A nanobody on the strands of ribosomal protein bL21

The surface this nanobody covers on bL21, a protein of the large subunit of the bacterial ribosome, is made almost entirely of beta strands. It offers nonpolar side chains, including a phenylalanine, a leucine and a methionine, among charged ones of both signs. Every structure and binding effect described here comes from computation, and none is measured.

Target sequence: MSYAIIETGGKQYRVEVGRFYDVELLEAEPDSKLTIDKVLFANLDGDISIGQPIVDNASVEVTVLRHLKAKKVIVYKMRPKKKTRRKNGHRQPLSRIMVEAINLSGKAA

Starting nanobody: QVQLQESGGGLVQAGGSLRLSCAASGSVSSRYILTWYRQAPGKQREWVATMGIEGPTDYASSVEGRFTLSRDNAKNTVYLQMNSLKPEDTAVYYCNLVQGGVHYWGQGTQVTVSS

Residues are numbered sequentially along each chain, without an antibody numbering scheme. In the starting model, the binder's CDR2 lies against the target's Val17, Gly18 and Phe20 and forms salt bridges with its Arg66 and Arg96. CDR1 and CDR3 meet at the target's Glu100, while the framework covers the target's Asp31, Leu65 and Arg66. Changed residues always belong to the binder, and the partners they touch belong to the target.

We begin with Ile33Gln/Glu54Arg/Thr57Phe. Ile33, in CDR1, packs against Gly18, Met98 and Glu100, while in CDR2 Glu54 grazes Arg19 and Thr57 grazes Phe20. The variant scores far below the starting design and has no reliable binding pose. A polar group against Met98 or a positive charge near Arg19 could be responsible, but the three changes cannot be separated.

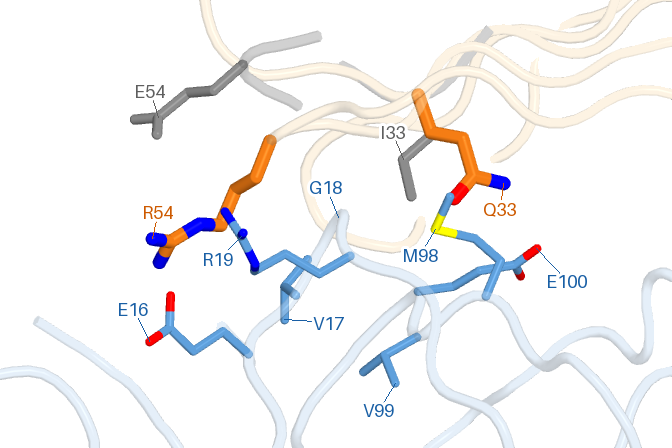
Ile33Gln and Glu54Arg laid onto the earlier pose near target Gly18, Arg19, Met98 and Glu100, with old side chains gray, new ones orange and target residues blue. Only one of the repeated predictions is pictured each time, with dashes for its possible hydrogen bonds; a bond that most other predictions lack is treated as absent in the text.

Ile53Met changes a CDR2 residue that rests on Val17 and Gly18 and makes a backbone-to-backbone hydrogen bond with Gly18. Predicted affinity falls. Methionine keeps all these contacts, so they do not explain the loss. Its longer, more flexible chain may cost more to hold still while adding nothing.

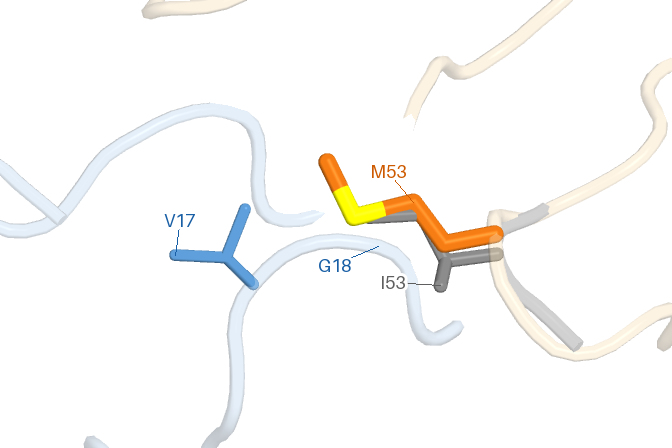
Ile53Met beside target Val17 and Gly18.

Ile33Val/Glu54Arg/Tyr59Phe shortens the side chain on Gly18, Met98 and Glu100, reverses the charge near Arg19, and removes the hydroxyl from a CDR2 tyrosine that just reaches Arg66. It is predicted to destabilize the complex greatly, and the pose becomes uncertain. Repulsion between the binder's Arg54 and the target's Arg19 would fit both variants carrying it, although both also alter Ile33.

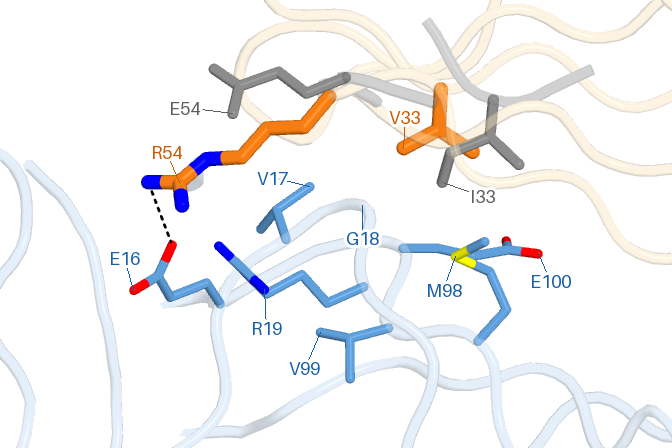
Ile33Val and Glu54Arg near target Gly18, Arg19, Met98 and Glu100.

In Tyr59Gly/Gly100Tyr, the ring that brushes Arg66 is removed, and a ring is added at a CDR3 position with no lasting target contact. This variant scores above the starting design, and both changes are carried forward. The backbone of Gly59 now hydrogen-bonds to Arg66, while Tyr100 still finds no steady partner. Glycine may let the backbone settle toward the arginine, though neither change is tested alone.

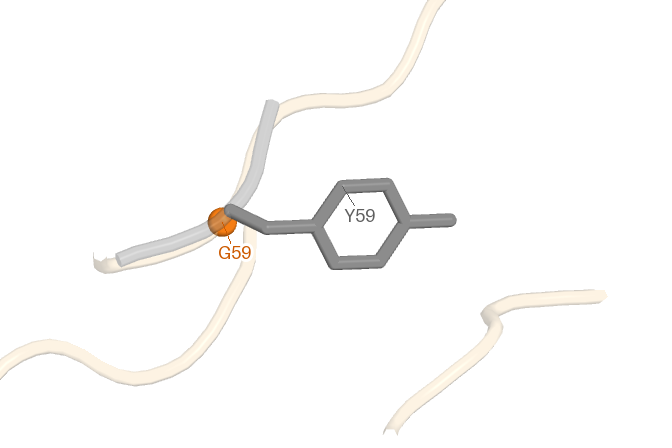
Tyr59Gly, with no target residue near enough to be drawn.

Ile53Gln/Asp58Gln/His103Thr alters three contact points. Ile53 sits on Val17 and Gly18. Asp58, in CDR2, packs against Phe20 and Arg96 and forms salt bridges with Arg66 and Arg96. His103, in CDR3, leans on Lys33 and hydrogen-bonds to Glu100. The variant scores far below the best design so far, with no dependable pose. Neutral glutamine cannot form the salt bridges of Asp58, which is one likely cause among several.

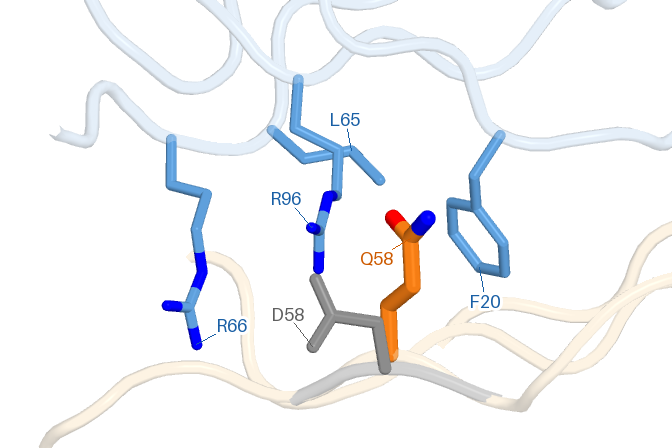
Asp58Gln laid onto the earlier pose among target Phe20, Leu65, Arg66 and Arg96.

Thr50Asn replaces a CDR2 threonine that packs against Phe20. Predicted affinity falls sharply, and this single change is enough to leave the pose unresolved. Threonine's compact, branched shape probably suits the space beside the ring, where a more polar amide would shed water with little in return.

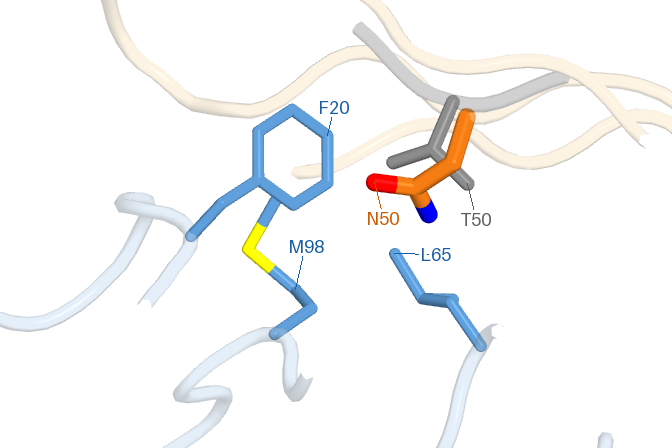
Thr50Asn near target Phe20, Leu65 and Met98.

Gly52Ala/Ile53Thr/Asp58Gly lies wholly in CDR2. Gly52 lightly touches Gly18, Phe20 and Met98, Ile53 covers Val17 and Gly18, and Asp58 bridges Arg66 and Arg96. The combination is predicted to destabilize the complex severely, and no credible pose emerges. Removing the carboxylate between the two arginines is again a plausible cause, though the other changes may contribute.

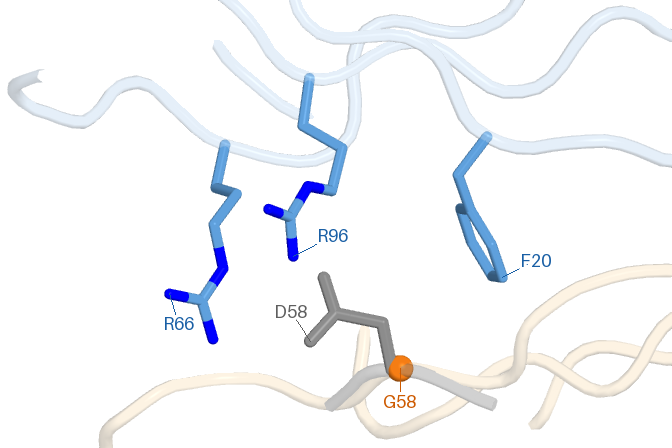
Asp58Gly laid onto the earlier pose beside target Phe20, Arg66 and Arg96.

Next is Arg31Lys/Gly52Leu/Glu54Asn. Arg31, in CDR1, grazes Val17, and Gly52 lies close to Gly18, Phe20 and Met98. In the best design so far, Glu54 forms a salt bridge with Arg19. The variant scores far below that design and cannot be placed with confidence. Leucine may be too bulky for the glycine's slot, and asparagine gives up the attraction to Arg19.

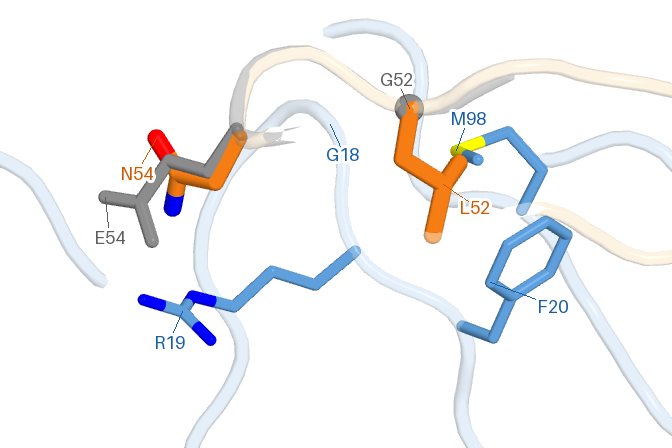
Gly52Leu and Glu54Asn laid onto the earlier pose near target Gly18, Arg19, Phe20 and Met98.

Arg31Tyr/Gly59Lys/Gly101Arg changes the residue grazing Val17, the glycine bonded to Arg66, and a CDR3 glycine that skims Glu61, Glu100 and Ala101. Predicted affinity drops steeply, and the binding position is uncertain. Lysine would bring positive charge near Arg66, and either long side chain could crowd a spot that glycine leaves open.

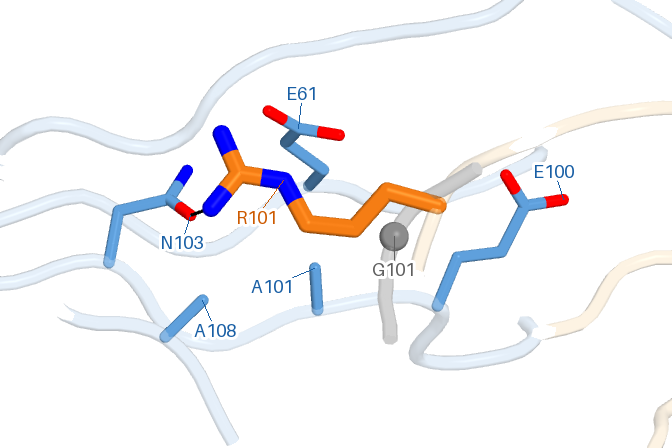
Gly101Arg near target Glu61, Glu100 and Ala101.

Pro56Ile exchanges a CDR2 proline that rests on Phe20. It is predicted to stabilize the complex and joins the best design so far. Ile56 also packs against Phe20. The binder's Ile53 trades its contact with Val17 for one with Arg19, and its His103 stops packing on Lys33. Releasing proline's backbone constraint may allow the loop to sit more comfortably.

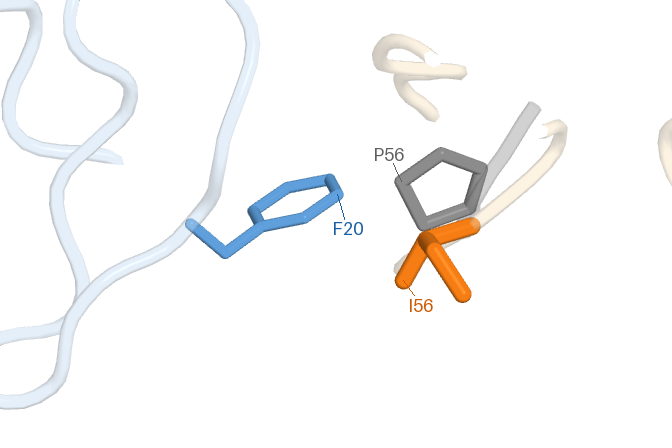
Pro56Ile beside target Phe20.

Ile56Glu puts a charged side chain at this same contact with Phe20. The variant scores far below the best design so far. Glu56 still touches the ring, and the binder's Ile53 shifts from Arg19 back to Val17. Such modest differences do not explain so large a loss, though glutamate may fit poorly in this version of the loop.

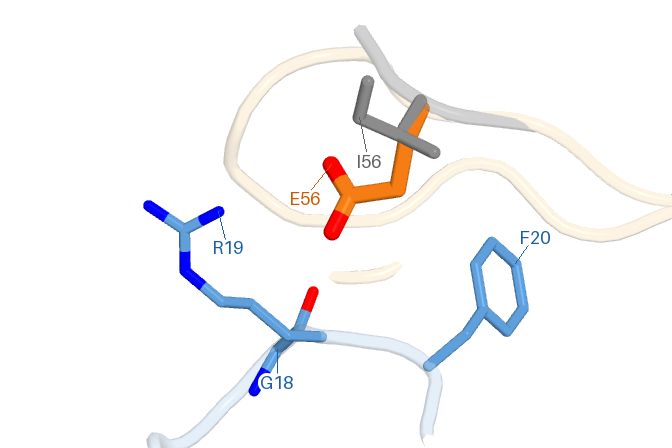
Ile56Glu near target Gly18, Arg19 and Phe20.

Leu34Val/Ile56Glu/Gly59Tyr combines that change on Phe20 with one at a CDR1 leucine lacking steady target contact and one at the glycine bonded to Arg66. Predicted affinity falls a long way. Val34 gains no lasting partner, Glu56 packs against Arg19 and Phe20, and Tyr59 only brushes Arg66, without the backbone hydrogen bond. The binder's Ile53 again returns to Val17, and its His103 regains Lys33. Glu56 alone could account for the fall, so we learn little about the other two.

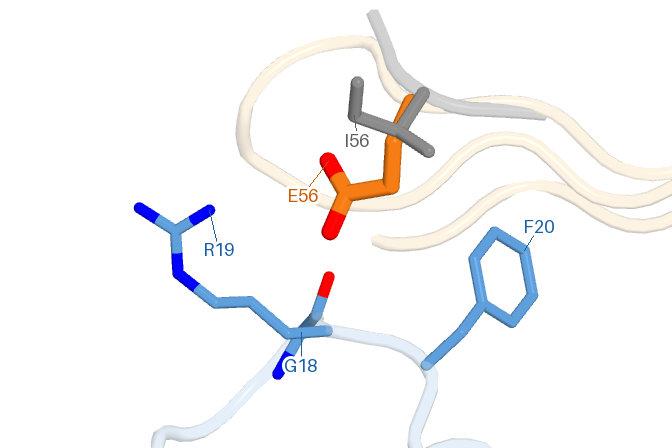
Ile56Glu, from the three-change variant, near target Gly18, Arg19 and Phe20.

In Thr50Ile/Thr57Leu/Gly101Gln, the old residues are a threonine packed against Phe20, another that only grazes it, and the glycine skimming Glu100 and Ala101. The variant is predicted to destabilize the complex heavily and yields no trustworthy pose. All three side chains grow, so crowding is a reasonable guess. Extra nonpolar bulk around Phe20 is not automatically useful.

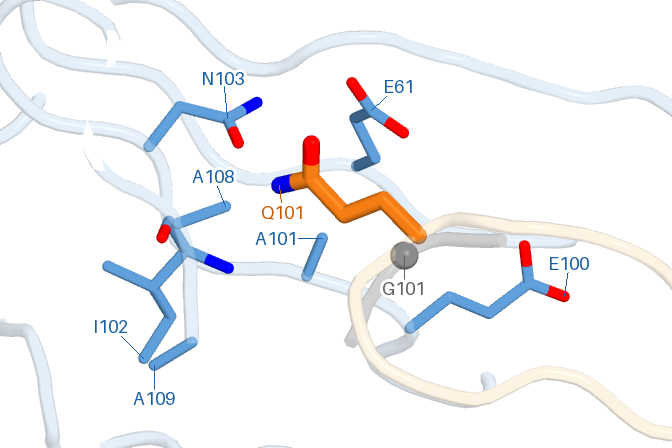
Gly101Gln laid onto the earlier pose near target Glu61, Glu100 and Ala101.

Gly52Ala/Ile56Glu/Tyr100Asn changes the glycine near Gly18, Phe20 and Met98, the isoleucine on Phe20, and the CDR3 tyrosine with no steady partner. It scores about level with the best design so far and is not kept. Ala52 and Glu56 both pack against Phe20, and Asn100 makes no lasting contact. The binder's His103 gains a hydrogen bond to Lys33, while its Ile53 and Glu54 lose their packing and salt bridge with Arg19. The cost of Glu56 evidently depends on context. Alanine's added packing may offset it, but Asn100 could also matter.

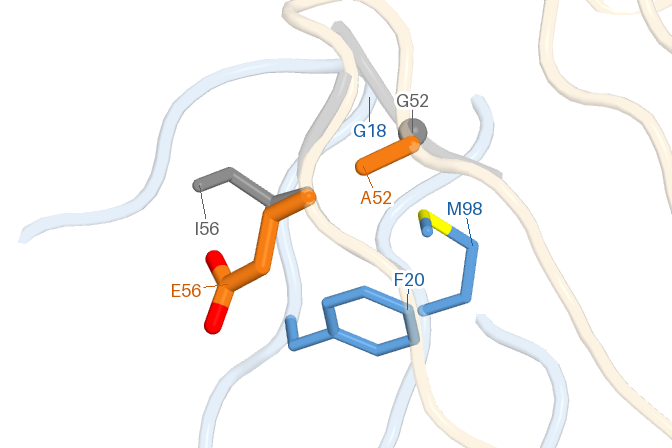
Gly52Ala and Ile56Glu beside target Gly18, Phe20 and Met98.

Ile53Val/Ile56Asp/Tyr100Gly trims the residue on Gly18 and Arg19, places an acid at the Phe20 contact, and restores the original glycine where tyrosine has no steady partner. Predicted affinity rises, and this becomes the best design so far. Val53 keeps the packing and backbone hydrogen bond with Gly18 but no longer packs on Arg19. Asp56 lies against Phe20, and Gly100 remains without a steady contact. Shorter side chains may help CDR2 seat itself, and aspartate may suit the arginine-rich surroundings, but the credit belongs to the set.

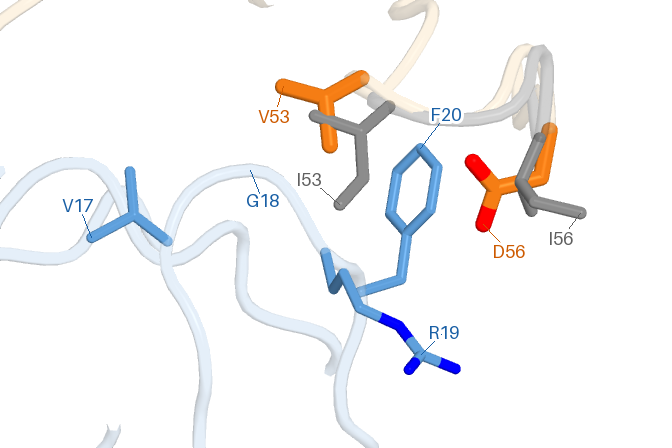
Ile53Val and Ile56Asp near target Val17, Gly18, Arg19 and Phe20.

Asp58Trp/Gly101Asn replaces the aspartate that touches Phe20 and bridges Arg66 and Arg96, along with the glycine near Glu100 and Ala101. The variant scores far below the best design so far, and its pose is unreliable. Tryptophan probably both crowds the site and forfeits the salt bridges, although Asn101 may share the blame.

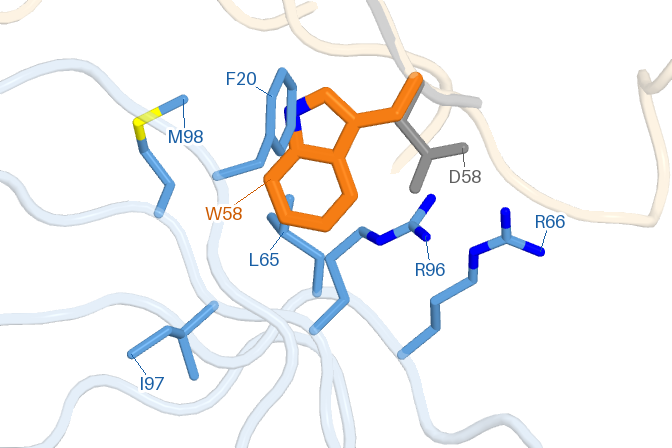
Asp58Trp laid onto the earlier pose among target Phe20, Leu65, Arg66 and Arg96.

The best design overall is the one produced by Ile53Val/Ile56Asp/Tyr100Gly. It differs from the start by Ile53Val/Pro56Asp/Tyr59Gly, all in CDR2, scores far above it, and has a confidently predicted interface.

Final nanobody: QVQLQESGGGLVQAGGSLRLSCAASGSVSSRYILTWYRQAPGKQREWVATMGVEGDTDGASSVEGRFTLSRDNAKNTVYLQMNSLKPEDTAVYYCNLVQGGVHYWGQGTQVTVSS

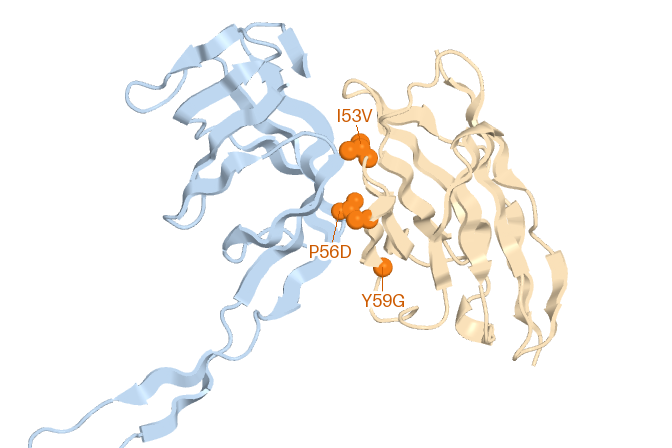
The final complex, with the target pale blue, the binder pale orange and side chains that differ from the start as orange spheres.

On this target, the predictions favor a compact CDR2 that supplies negative charge. They favor aspartate at binder position 58 between the target's Arg66 and Arg96, threonine at 50 against its Phe20, and a branched nonpolar residue at 53 whose backbone bonds to its Gly18. Position 56 also meets Phe20 and accepts isoleucine or, alongside other changes, aspartate. Glycine appears to suit position 59. The remaining support comes from the binder's Ile33 on the target's Gly18, Met98 and Glu100, its Val98 and His103 on Glu100, its Tyr37 and Arg45 on Asp31, and its Trp47 on Leu65 and Arg66. Of these, only Ile33 and His103 are ever changed.

The clearest things to avoid, each shown by a single change, are asparagine at binder position 50, methionine at 53 and glutamate introduced alone at 56. Less certainly, because the evidence comes from combined changes, the predictions disfavor replacing Ile33 or Asp58, placing positive charge at 54 or 59 near the target's arginines, and putting bulky side chains at 52, 57 or 101.